Client: The target is a DUF2203 domain-containing protein from a Chloroflexota bacterium: MPQFTRAEAEALLPRVRPLLEDLKRRKATYDARPSPPVASEIEALLRELAELRVEVKDLDSGLIDFRTQRSGEEVYLCWRLGEGDRIAWWHTLEGGFAARRPLVEN

The starting nanobody is: QVQLQESGGGLVQPGGSLRLSCAASGSISSSDSVGWYRQAPGKQREPVAISFTPSITLYAEPVKGRFTISRDNAQNKVYLQMNSLKPEDTAVYYCWLRRGGAADSSWGQGTQVTVSS

Consultant: All structures and binding effects discussed here come from computer modelling, not from measurement.

Client: Numbering each chain sequentially, what does S55D do in the nanobody's CDR2?

Consultant: It outperforms the starting design in silico. Ser55 rests against Lys57 on a target strand, and aspartate keeps that contact while adding a salt bridge. The attraction probably outweighs the nearby negative charge of the target's Glu55. This mutant becomes the template for further substitutions.

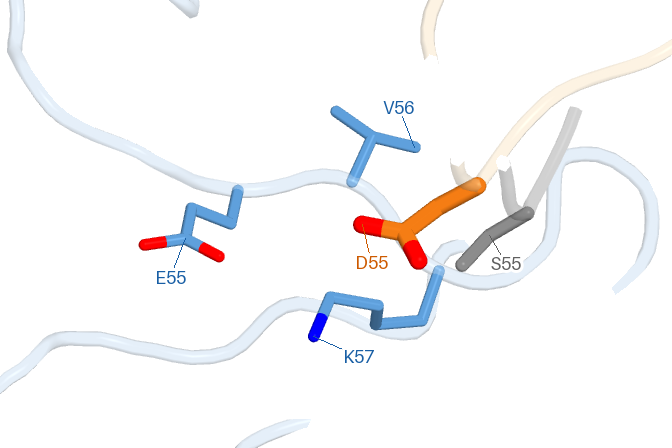
S55D beside the target's Glu55, Val56 and Lys57, with the old side chain gray, the new one orange and target residues blue. Each close-up shows one of several predicted models, with close polar atoms joined by dashes; the text goes by what most predictions agree on, which may be fewer bonds.

Client: What about L58E, also in CDR2?

Consultant: It scores far below the template. Leu58 nestles against the target's helical residues Lys27, Tyr30 and Ile42. The mutant has no reliable modelled pose, so its contacts are unknown, but placing a charge against this largely nonpolar patch is plausibly costly.

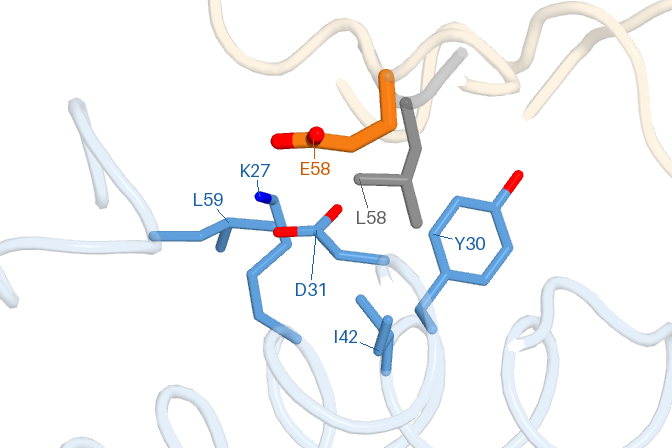
L58E with the target's Lys27, Tyr30 and Ile42.

Client: And L58I?

Consultant: It ranks worse. Isoleucine keeps leucine's partners and also reaches the target's Leu59, so the contacts don't explain the drop. Branching closer to the backbone may fit less comfortably.

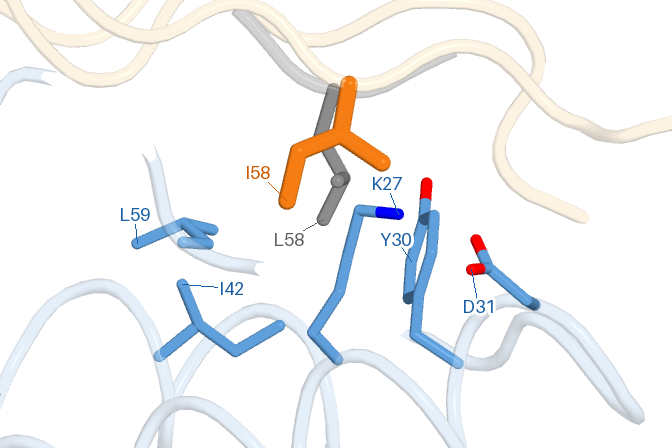
L58I among the target's Lys27, Tyr30, Ile42 and Leu59.

Client: How does I56L fare in the same loop?

Consultant: It is expected to be a much weaker binder. Ile56 sits where the target's helical Leu46 meets Val56, Lys57 and Leu59, on the strand and following loop. With leucine, no dependable pose emerges. The two side chains are equally large and similarly hydrophobic, which suggests that shape matters here.

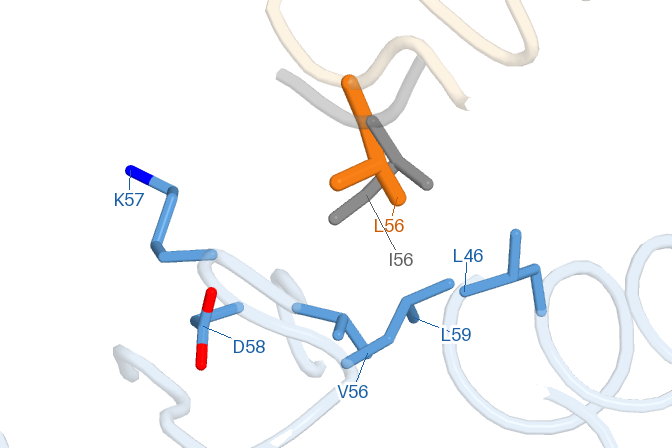
I56L near the target's Leu46, Val56, Lys57 and Leu59.

Client: What happens with R99P in CDR3?

Consultant: The predicted effect is positive. Arg99 only grazes the target's Arg47, whereas Pro99 hydrogen-bonds to it through the backbone, as does the binder's Ala102. The binder's Trp96 also gains contact with the target's Glu43. Elsewhere, the binder's Ser33 loses its hydrogen bond to Glu43, and its Glu61 escapes the like charge of the target's Asp31. Proline may help by stiffening the loop and removing a positive charge near Arg47. The template now carries S55D+R99P.

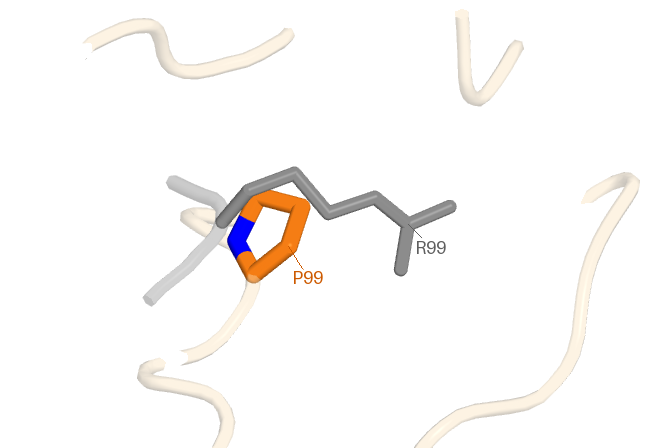
R99P, with no target residue close enough to be drawn.

Client: What does F52I do in CDR2?

Consultant: It underperforms badly in silico. Phe52 lies along a target helix, covering Ala39, Ile42, Glu43 and Leu46. Isoleucine no longer reaches Ala39, although the binder's Leu58 picks it up and Ser33 regains its hydrogen bond. Other contacts go, including the binder's Tyr37 with the target's Pro36, and Trp96 with Glu43. The broad aromatic ring seems to seat the binder better.

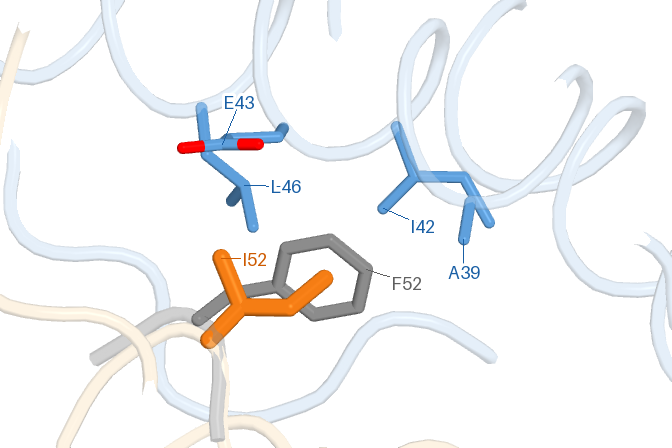
F52I against the target's Ala39, Ile42, Glu43 and Leu46.

Client: And L58I on the current template?

Consultant: It scores below this template too. Both side chains touch the target's Lys27, Tyr30, Ile42 and Leu59, while the backbone hydrogen bond from the binder's Ala102 to Arg47 disappears. The local contacts again offer no explanation, but leucine is favored in both backgrounds.

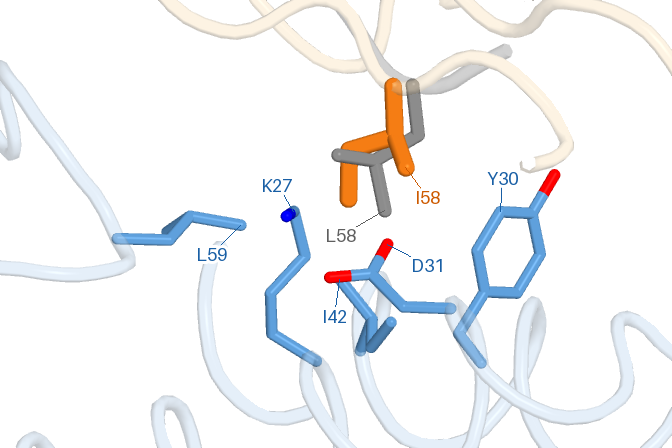
L58I with the target's Lys27, Tyr30, Ile42 and Leu59.

Client: What is the prediction for D55M?

Consultant: It ranks far worse. Methionine still touches the target's Lys57 but cannot form aspartate's salt bridge. The binder's Phe52 also loses Ala39, and its Leu58 loses Leu59. Nonpolar contact appears to be a poor replacement for the charge pair.

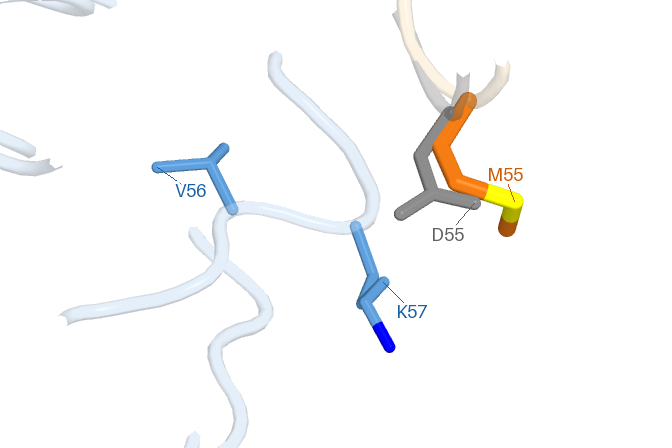
D55M beside the target's Val56 and Lys57.

Client: And D55E?

Consultant: The predicted effect is negative. Glutamate keeps the charge and the contact with the target's Lys57, yet the salt bridge is gone. The contacts lost with methionine are lost again, along with the binder's Tyr37 against Pro36. The extra methylene probably misplaces the carboxylate, so length seems to count as well as charge.

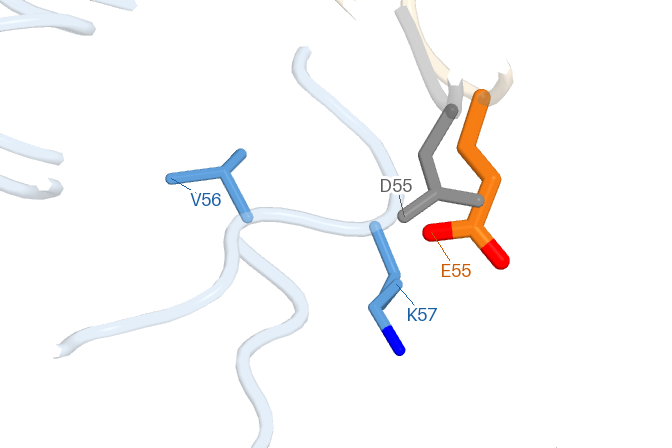
D55E beside the target's Val56 and Lys57.

Client: How does I56M compare?

Consultant: It scores far below the template. Isoleucine's fit against the target's Leu46, Val56, Lys57 and Leu59 gives way to a pose too uncertain to interpret. Since leucine also fares poorly, this spot may need isoleucine's compact, beta-branched shape.

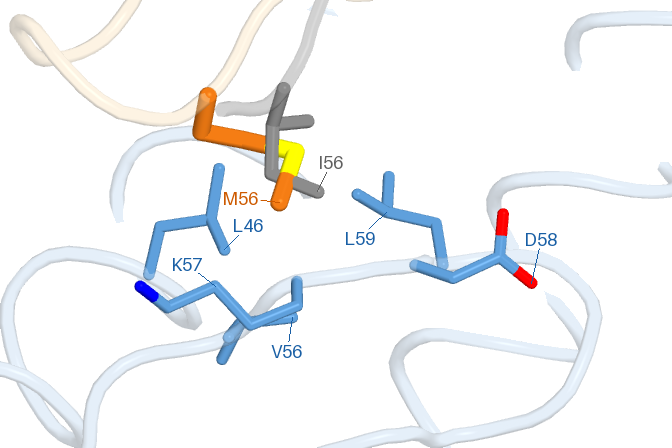
I56M near the target's Leu46, Val56, Lys57 and Leu59.

Client: What about G100W in CDR3?

Consultant: It is expected to be a stronger binder. Gly100 hardly reaches the target's Arg47, while tryptophan spreads along the helix over Arg47, Ala50 and Glu51. A large ring suits the small alanine and the aliphatic stems of its charged neighbors. That added surface presumably outweighs losing the Ala102 hydrogen bond and the contact between the binder's Ala60 and the target's Pro34. The template becomes S55D+R99P+G100W.

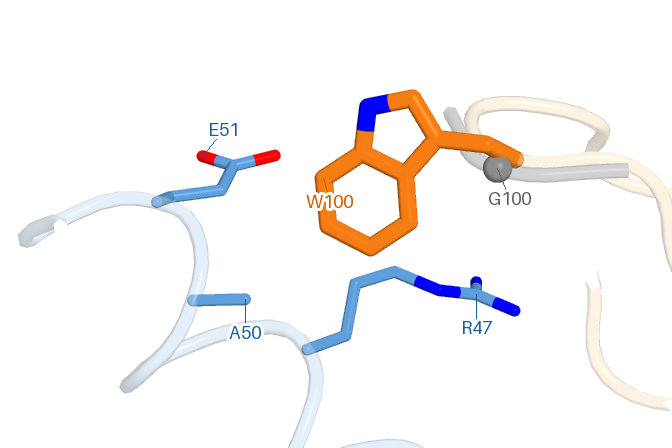
G100W with the target's Arg47, Ala50 and Glu51.

Client: Back in CDR2, what does D55R do?

Consultant: The predicted effect is strongly negative. In this template Asp55 touches the target's Lys57 without a modelled salt bridge, though their charges remain complementary. Arginine puts a like charge beside that lysine, a likely source of repulsion. The binder's Ala60 regains Pro34, but its Ile56 loses Leu46 and its Leu58 loses Leu59.

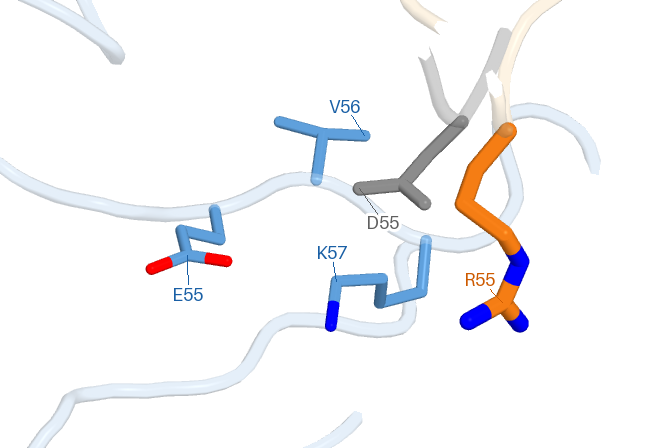
D55R near the target's Glu55, Val56 and Lys57.

Client: And D55G?

Consultant: It ranks far worse. Glycine gives up the charge and nearly all contact with the target's Lys57. The binder's Phe52 slips off Ala39 and its Ile56 off Leu46; Ser33 recovers its hydrogen bond, but Glu61 again approaches Asp31. Across these substitutions, a short acidic side chain seems best at holding CDR2 in place.

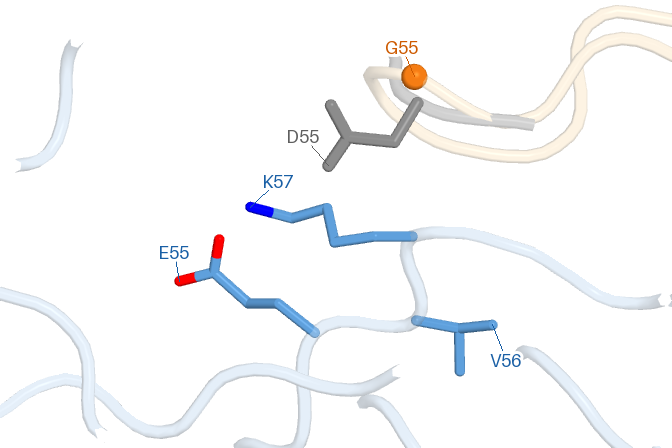
D55G near the target's Glu55, Val56 and Lys57.

Client: How does S33N fare in CDR1?

Consultant: It underperforms by a wide margin in silico. Ser33 just brushes the target's Glu43, whereas asparagine presses against it. Meanwhile the binder's Trp96 loses Glu43, its Tyr37 loses Pro36 and its Leu58 loses Leu59. The larger side chain may crowd the interface, gaining a local contact at the expense of others.

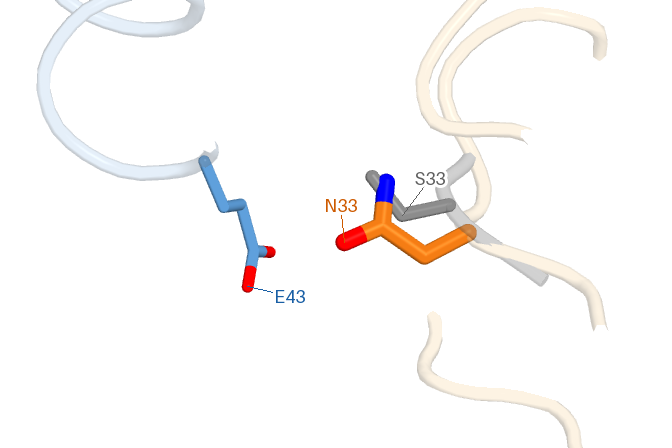
S33N beside the target's Glu43.

Client: What happens with R98E in CDR3?

Consultant: It is expected to be a much weaker binder. Arg98 lies against the target's Glu43 and Arg47 and forms a salt bridge with Glu43, despite the like charge of Arg47. Glutamate loses that packing and faces Glu43 with a negative charge. The binder's Trp96 and Trp100 also lose Glu43 and Glu51, respectively. Pairing with Glu43 evidently matters more than avoiding Arg47.

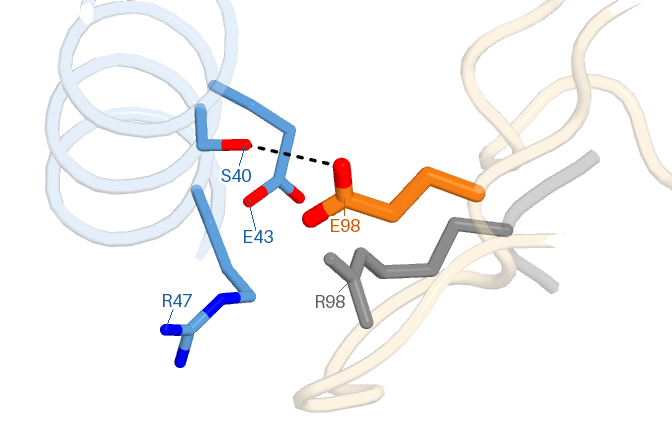
R98E with the target's Ser40, Glu43 and Arg47.

Client: And R98K?

Consultant: It scores below the template, though less severely than R98E. Lysine retains the salt bridge to the target's Glu43 and remains near Arg47, but no longer packs closely with either. The binder's Trp96 loses Glu43 too. Arginine's flat guanidinium group probably supplies a fit that charge alone cannot.

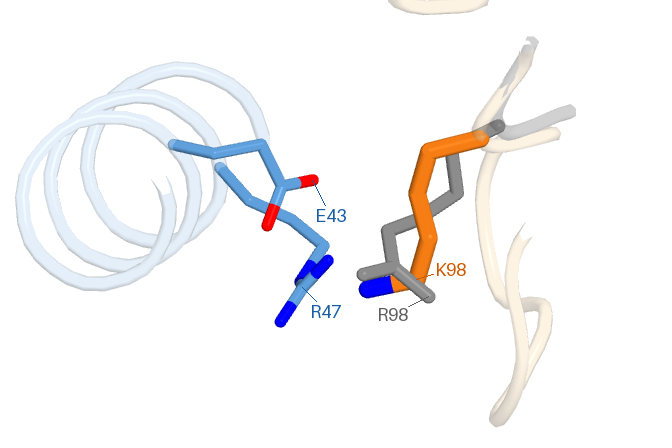
R98K with the target's Glu43 and Arg47.

Client: What does I50R do in CDR2?

Consultant: It ranks worse. Ile50 has only glancing contact with the target's Tyr30 and Ala39. Arginine hydrogen-bonds to the backbone of the target's Val56, but in a different binding pose, so that bond is no simple addition to the existing interface. The long, charged side chain may not fit the original arrangement.

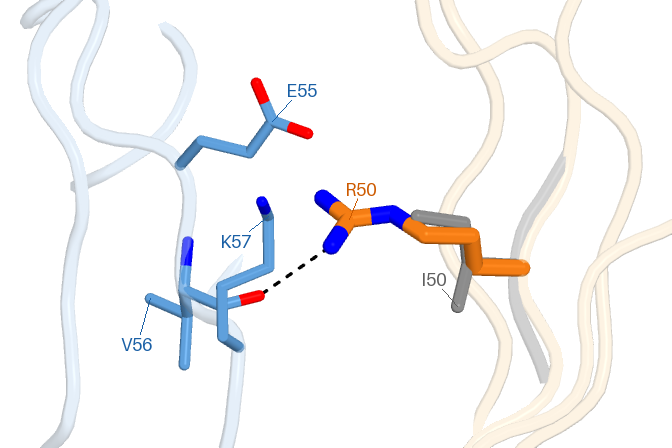
I50R near the target's Glu55, Val56 and Lys57, with the old binder laid onto the new pose.

Client: Which design comes out best overall?

Consultant: S55D+R99P+G100W ranks far better than the starting nanobody and has a confidently predicted interface. Its sequence is: QVQLQESGGGLVQPGGSLRLSCAASGSISSSDSVGWYRQAPGKQREPVAISFTPDITLYAEPVKGRFTISRDNAQNKVYLQMNSLKPEDTAVYYCWLRPWGAADSSWGQGTQVTVSS

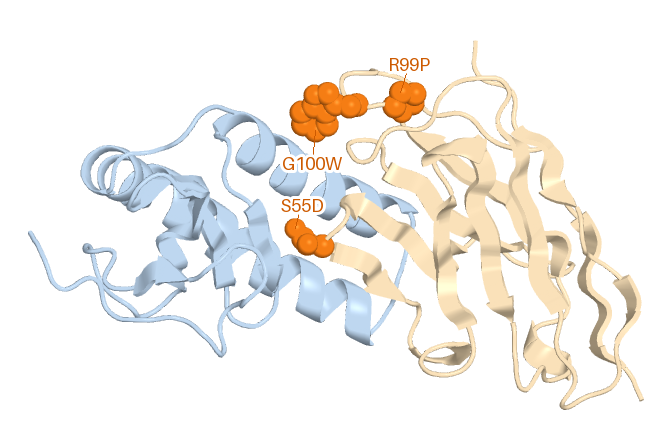
The whole final complex, with the target pale blue, the binder pale orange and side chains that differ from the start as orange spheres.

Client: What does this target want from a binder?

Consultant: The predictions favor a precisely shaped hydrophobic CDR2: aromatic Phe52 along the target helix from Ala39 to Leu46, beta-branched Ile56 between the target's Leu46 and Leu59, and Leu58 against Tyr30 and Ile42. Beside these, they favor a short acid, Asp55, next to the target's Lys57.

In CDR3, they favor Arg98 paired with the target's Glu43, proline at 99, and a large ring, Trp100, over Arg47, Ala50 and Glu51. The binder's Trp96 adds contact with Glu43, and its framework residues Tyr37 and Pro47 meet the region around the target's Pro36, though none of these was varied.

The predictions argue against extra bulk at binder position 33, arginine at 50, glutamate at 58, and charge reversals at 55 or 98. Even conservative substitutions at 55, 56, 58 and 98 rank worse, so side-chain shape and length appear to matter alongside charge and hydrophobicity.